# Fitting a helical minibinder to a bacterial CULT domain

The chemical problem at this site is one of mixed surfaces. A pocket lined with tryptophans lies beside exposed strands and a polar loop, so a binder has to cover aromatic and aliphatic groups while also satisfying nearby hydrogen-bond donors and acceptors. The target is a CULT domain-containing protein from unclassified Gammaproteobacteria, and the binder is a 70-residue minibinder. All structures and binding effects here are computed predictions, not experimental findings.

Target sequence: MDTVIPCYWFDTTGNPDAVAKVREHEADIDRGKKIRCRSCEHIVTDDGQRIAVDNSHSHHKTNPNGVEYHFQCFGQAPGCDAYGVATAEHTWFTGYRWQIAVCNSCGEHLGWYFRGEASFYGLITARLIQDAERPG

Starting binder: NEKEKEKREKVLKTIARQVPELIKERLKDDEEERKELEKLLKELKEAKDDEEKFQEIANKIFKFFKKFLQ

Predicted starting complex, target first:
């Protein structure tokens, strides 16, 4: 079952086992927990945008030059811009073309915009600030 | 027009951020590609008021990005 998992499965509102601490993990997805560019702290997306692609939210991929990336998938990333002509060359997701995606404030390379049937952003985890310990 | 000039400025900002980092990661092993990328960046800056030329050069730089920043 190679289903793109809608982000509501992170939410657990439809999950009968709400006794798990899913609420602690999912409280950040009420659109409120911000995800920022590590270089300039610009808000680029939020927890409510997390999705799974190919049955995984997180991916580990290697480019043609041997550079390894750990990235996470997001449906929308309003703080990112995608640049260049979208290409299928070496795409990690069959049926998708990709463009580089950068912080639209400082230009830091944050990942890729994958254009296809259900377009999404792959954002490099090491280049984000994720507020998992945010007090508020 | 002003919208297209603003777009070119954002593209230039992105490229100017990324080119030095790409060169740093590749400078040890590929002098010819480093020189070409440095030349393209210089030409891009000089072409910021010529939309057709700017786009042509930016596309060449984005081919480097596709090769190395995927």
């Amino acid at each position: 079952m190679d289903t793109v998992i809608p982000c509501y499965w992170f939410d657990t509102t439809g999950n009968p086992d709400a006794v798990a601490k899913v609420r602690e993990h999912e409280a950040d997805i009420d659109r409120g927990k911000k995800i920022r560019c590590r270089s300039c702290e610009h808000i680029v997306t939020d927890d409510g945008q997390r999705i799974a692609v190919d049955n995984s939210h997180s991916h580990h991929k290697t480019n043609p030059n041997g550079v390894e990336y750990h990235f996470q998938c997001f449906g929308q990333a309003p703080g990112c811009d995608a640049y260049g002509v979208a290409t299928a060359e070496h795409t990690w997701f069959t049926g998708y073309r990709w463009q580089i995606a950068v912080c639209n404030s400082c230009g830091e390379h944050l990942g890729w915009y994958f254009r296809g049937e259900a377009s999404f952003y792959g954002l490099i985890t090491a280049r984000l600030i994720q507020d998992a310990e945010r007090p508020g | 027009n002003e919208k297209e000039k603003e777009k070119r400025e954002k593209v230039l900002k992105t490229i100017a951020r990324q080119v030095p980092e790409l060169i740093k990661e590749r400078l040890k092993d590929d002098e010819e590609e480093r020189k070409e990328l440095e030349k393209l960046l210089k030409e891009l800056k000089e072409a910021k008021d010529d939309e057709e030329k700017f786009q042509e050069i930016a596309n060449k730089i984005f081919k480097f990005f596709k090769k190395f920043l995927q």

The binder meets the target through helix 1, helix 3 and its last residue, Q70. Each mutant is built from, and compared with, the parent sequence, meaning the best design at that point.

## The contact faces of helices 1 and 3

Note: K10N with L69N is expected to weaken the complex. In the parent, binder K10 on helix 1 forms a salt bridge with target D81, and the backbone of binder L69, at the end of helix 3, hydrogen-bonds to target H109 and W112. The mutant has no reliable placement on the target. Asparagine supplies neither lysine's charge nor leucine's nonpolar bulk, so either mutation could be responsible.

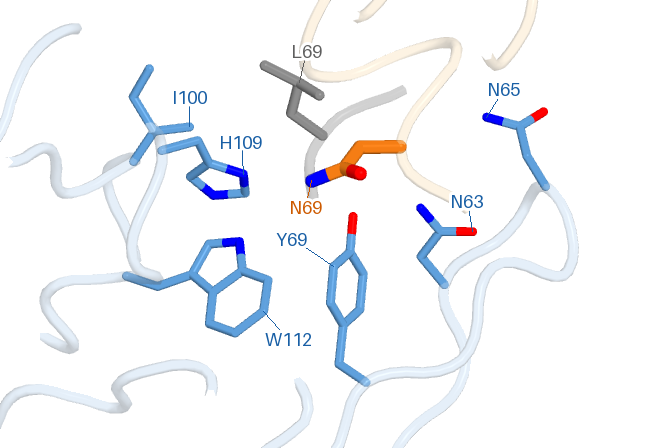
L69N laid onto the parent pose near target I100, H109 and W112, with the old side chain gray, the new one orange and target residues blue. Throughout, dashed lines are the polar contacts of just the one model drawn; only those that persist from model to model count as bonds in the text.

Summary for F65H with F68L: a predicted setback. Both positions lie on helix 3, where binder F65 rests against target I100 and binder F68 only grazes target N63 and N65. The mutant's binding geometry is uncertain. A polar imidazole is plausibly a poorer partner for isoleucine than a phenyl ring, but the two mutations cannot be separated here.

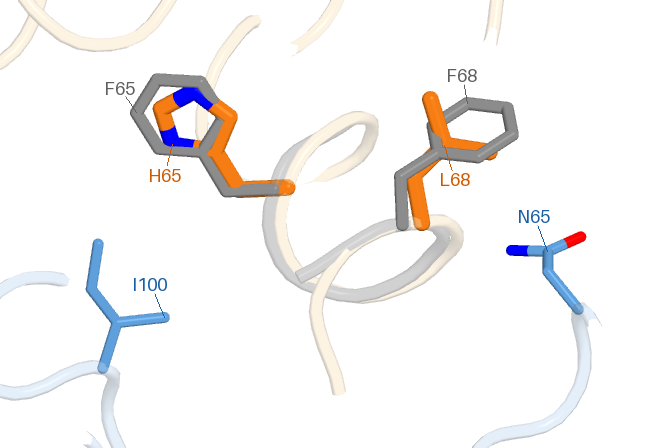
F65H and F68L laid onto the parent pose, with target N65 and I100.

Note re R17Y with F62N: predicted affinity weakens. Binder R17 on helix 1 hydrogen-bonds to target S39, lies along the target loop C106–G107–E108 and pairs its charge with E108. Binder F62 on helix 3 covers target Y83 and G84. No dependable pose emerges for the mutant, which gives up both a salt bridge and an aromatic contact, either of which may matter.

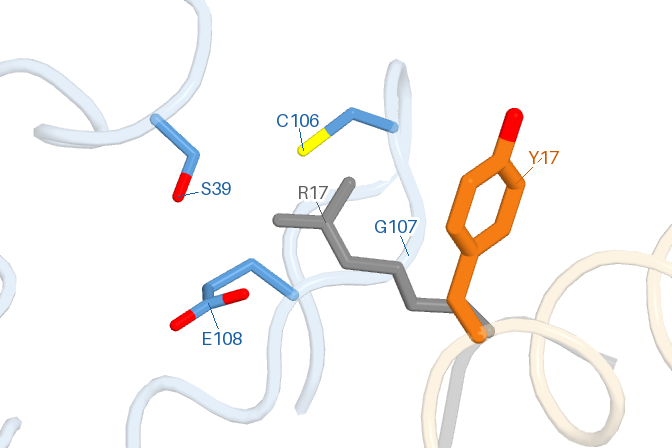
R17Y laid onto the parent pose, with target S39, C106, G107 and E108.

Flag on V11Y with L69V: predicted affinity loss. Binder V11 on helix 1 sits against target Y83, where a much larger tyrosine may not fit. At binder position 69, valine shortens the side chain of the residue whose backbone holds target H109 and W112. The mutant does not dock convincingly, so neither idea can be checked against new contacts.

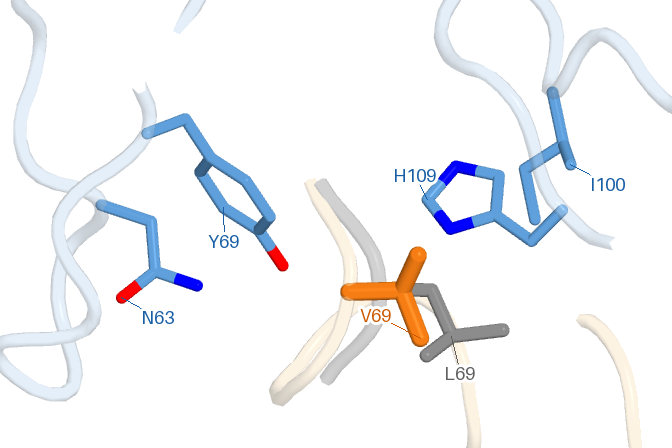
L69V with target N63, Y69, I100 and H109.

## The binder's C-terminus and the tryptophan pocket

Q70E, applied to this binder, yields a looser predicted complex. Binder Q70 reaches into the pocket formed by target N63, H90, W92 and W98. It hydrogen-bonds to the backbone of target H90, while its own backbone bonds to target N63 and Y69. With glutamate, the placement becomes unreliable. The shape is almost unchanged, so the likely cost is burying a negative charge among aromatic rings, close to the binder's terminal carboxylate.

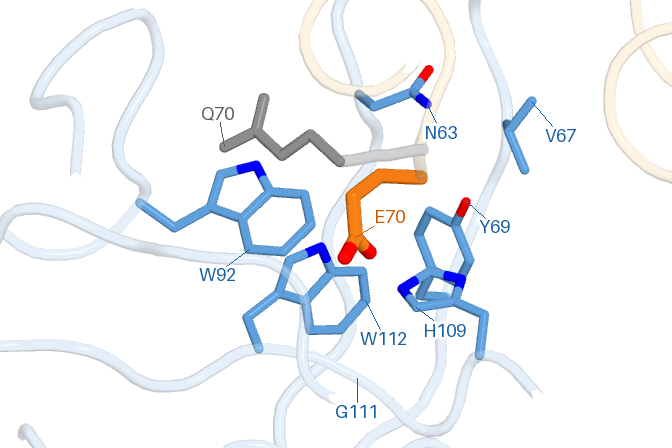
Q70E laid onto the parent pose, with target N63, Y69, W92, H109 and W112.

Note: L69S is expected to weaken the complex. Serine could in principle make the same backbone hydrogen bonds to target H109 and W112 as leucine, yet the mutant finds no well-defined pose. This suggests that the leucine side chain matters too, perhaps by holding the end of helix 3 in position.

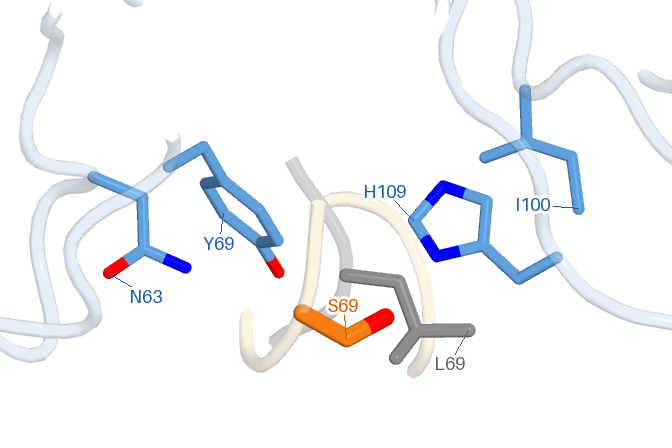
L69S laid onto the parent pose, with target N63, Y69, I100 and H109.

Summary for L69V alone: a predicted setback. The pose is again uncertain, and with it the backbone bonds to target H109 and W112. This mutation is enough to do harm without V11Y, whose own effect stays unknown. Nonpolar character alone seems insufficient at binder position 69, since valine, like serine and asparagine, lacks leucine's combination of hydrophobic reach and helix preference. The starting binder remains the parent.

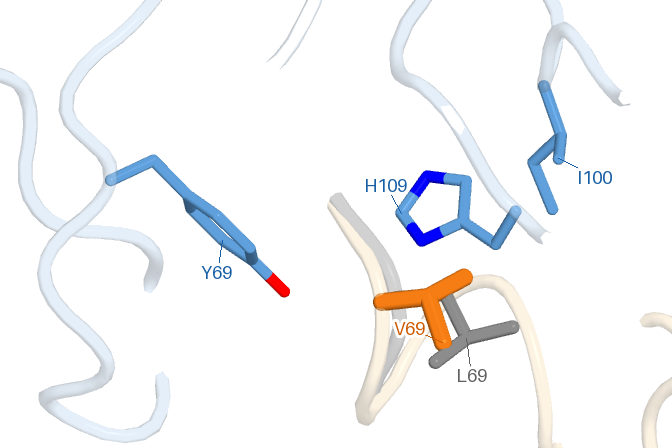
L69V with target Y69, I100 and H109.

## Beside target Y83 and N65

Note re T14A with F68Y: predicted affinity improves. On helix 1, binder T14 touches target Y83 and V102, whereas alanine keeps only the Y83 contact. On helix 3, binder Y68 brushes target N63 and N65 as phenylalanine does, and now also target Y69. These small shifts do not explain the gain well. Alanine may favor the helix, or the tyrosine may suit its polar surroundings, but neither can take the credit alone. Both mutations enter the parent sequence.

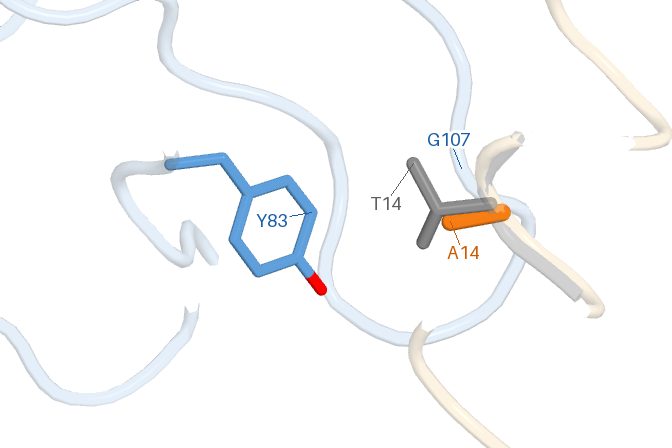
T14A with target Y83 and G107, the old binder laid onto the new pose.

Flag on Y68L: predicted affinity loss. Leucine keeps the glancing contacts with target N63 and N65 and loses the one with target Y69, while binder L69 gains contact with target H109. So little changes that the contacts hardly account for the result. Both mutants carrying L68 fare worse than their parents, which hints that an aromatic ring here helps shape the binder's C-terminal end.

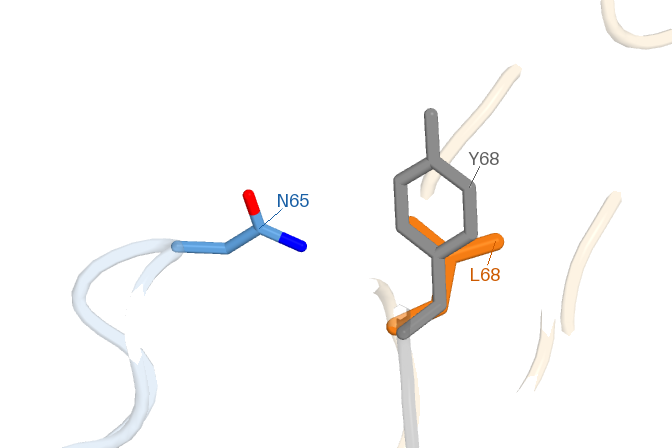
Y68L with target N65.

## Along helix 3

F62M with K66F, applied to this binder, yields a looser predicted complex. In the parent, binder F62 covers target Y83 and G84, and binder K66 stretches across target T87 and W98. The mutant cannot be placed with any certainty. It removes a flat ring from one site and puts one where a flexible chain lay, and either change could spoil the fit.

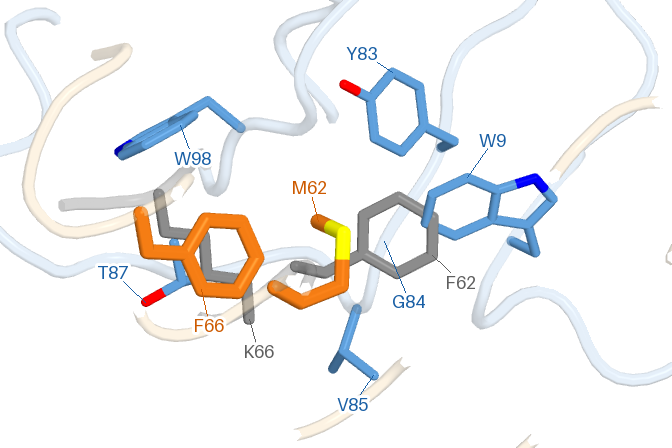
K66F and F62M with target Y83, G84, V85, T87 and W98.

Note: F54N is expected to weaken the complex greatly. Binder F54, earlier in helix 3, has no persistent contact with the target, yet the mutant has no trustworthy pose. Direct contacts therefore cannot explain the loss. The phenylalanine probably supports the binder's hydrophobic core, where a small polar amide could unsettle the helices that present the interface.

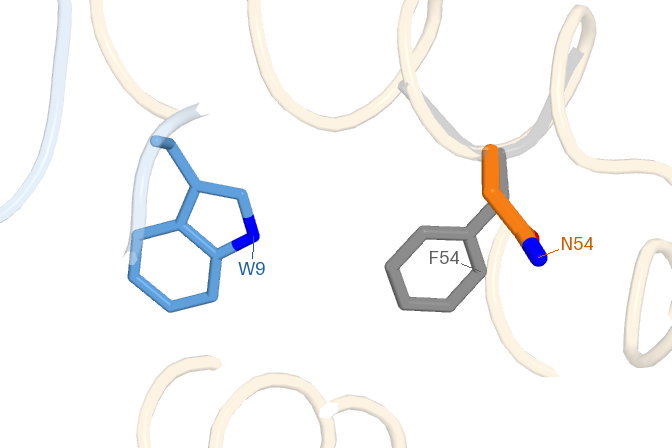
F54N laid onto the parent pose, with target W9.

Summary for F62L with F65L: a neutral change in the prediction. Binder residue 62 trades its contacts with target Y83 and G84 for one with target W9. Binder L65 only skims target I100, which F65 covers more fully, and binder L69 gains contact with target H109. The nonpolar contacts appear to be redistributed with little net effect, and the parent sequence is kept.

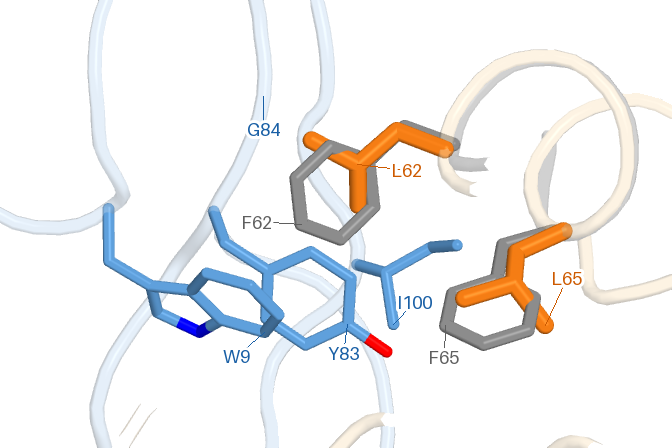
F62L and F65L with target W9, Y83, G84 and I100.

## The Y83 patch and the pocket lining

Note re A14G: predicted affinity weakens sharply. The methyl group of binder A14 rests on target Y83, and without it the pose is no longer credible. Glycine both removes that contact and makes helix 1 more flexible. Threonine and alanine each support a docked complex, so the position seems to need at least a small side chain.

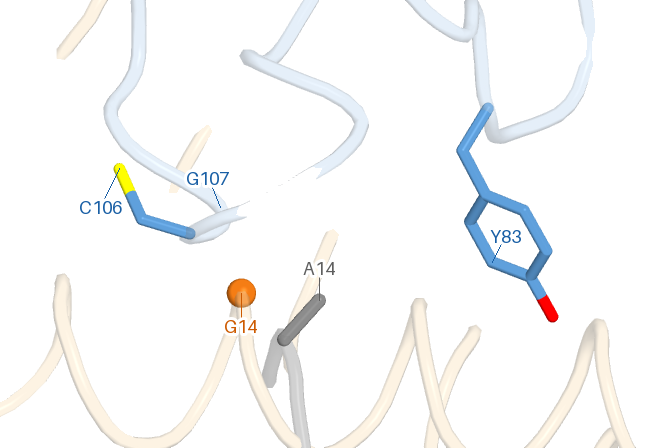
A14G with target Y83, C106 and G107.

Flag on F65M with Q70M: predicted affinity is about unchanged. Binder M65 preserves the contact with target I100. Binder M70 loses the hydrogen bonds to target H90 and Y69, keeps its backbone bond to target N63, and nestles among target H90, T91, W92, W98, W112 and F114. Binder L69 also picks up target H109. Wider nonpolar contact may offset the lost bonds. Set beside Q70E, this suggests that the pocket tolerates a neutral chain more readily than a negative one. Neither mutation is carried forward.

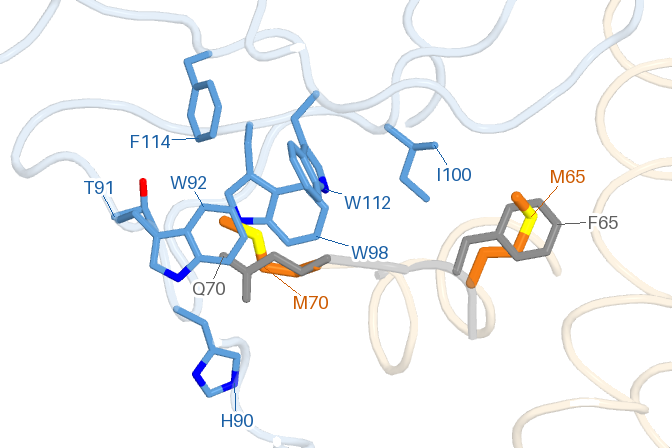
Q70M and F65M with target H90, W92, W98, I100, W112 and F114.

F62L alone, applied to this binder, yields a looser predicted complex. Leucine makes only faint contact with target Y83 and G84, a flat patch that phenylalanine's ring probably covers better. The same mutation is neutral alongside F65L, where residue 62 reaches target W9, so its cost seems to depend on its neighbor in helix 3.

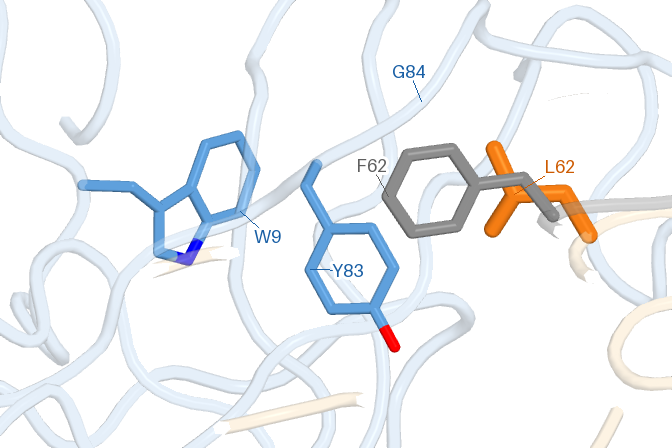
F62L with target W9, Y83 and G84.

## The H109 loop and the pocket's edge

Note: Q18N is expected to strengthen the complex greatly. Binder Q18 on helix 1 hydrogen-bonds to the backbone of target G107 and leans on target H109. Asparagine, one methylene shorter, bonds to the backbones of both G107 and H109. Binder L69 also shifts its side-chain contact from target I100 to H109, although that H109 contact appears in neutral and weaker mutants too. The likelier source of the gain is an amide of the right length to match the loop backbone, with less flexibility to lose. Q18N joins the parent sequence.

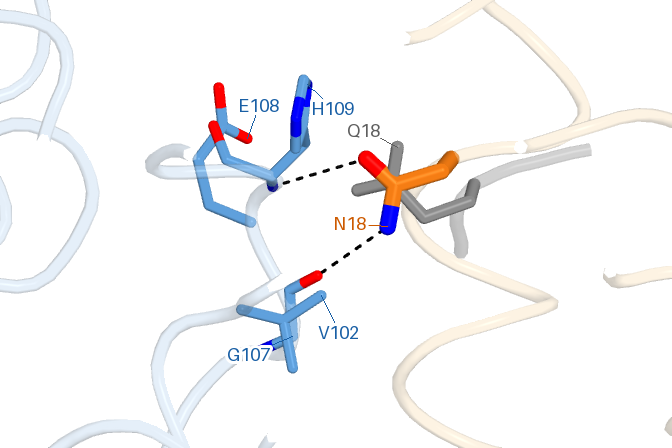
Q18N with target V102, G107, E108 and H109.

Summary for K66M: a predicted improvement. In the current parent, binder K66 hydrogen-bonds to the backbone of target V85 and lies over target T87 and W98. Methionine gives up the hydrogen bond, keeps T87 and W98, and adds target G84 and I100. A salt bridge also appears between binder E21 and target R127. A flexible, uncharged chain plausibly suits this largely nonpolar ledge because it fills the space without desolvating an ammonium group. K66M is kept.

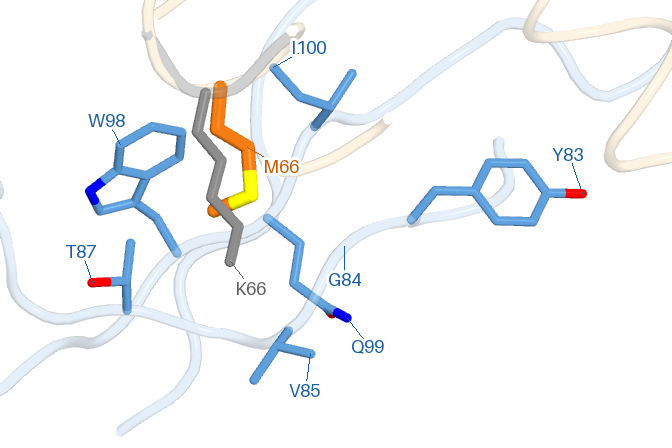
K66M with target G84, V85, T87, W98 and I100.

## What this target asks of a binder

The best design carries T14A, Q18N, K66M and F68Y. It is predicted to bind far better than the starting binder, and its interface is modelled with confidence.

Final binder: NEKEKEKREKVLKAIARNVPELIKERLKDDEEERKELEKLLKELKEAKDDEEKFQEIANKIFKFFMKYLQ

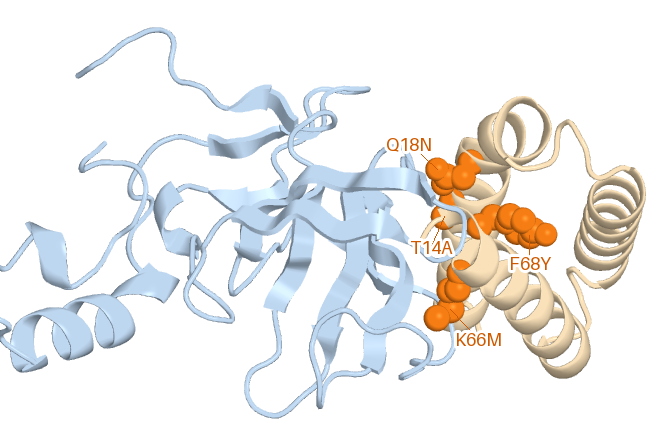
The whole final complex, with the target pale blue, the binder pale orange and the side chains that differ from the start as orange spheres.

On helix 1, the predictions favor a short amide at binder position 18 to meet the backbone of target G107 and H109, and a small side chain such as alanine at position 14 against target Y83. Binder K10, R17 and E21 complement target D81, E108 and R127, although none of these salt bridges is tested alone.

On helix 3, they favor phenylalanine at binder position 62 over target Y83 and G84, a nonpolar residue at 65, methionine at 66 beside target W98 and I100, and an aromatic ring at 68. Leucine at 69 presents its backbone to target H109 and W112. Position 70 fills the tryptophan pocket with a neutral chain, either glutamine or, at least alongside M65, methionine.

The predictions argue against a negative side chain in that pocket, shorter or polar replacements for binder L69, glycine at position 14, and a polar residue in place of binder F54, which seems to matter without steadily touching the target.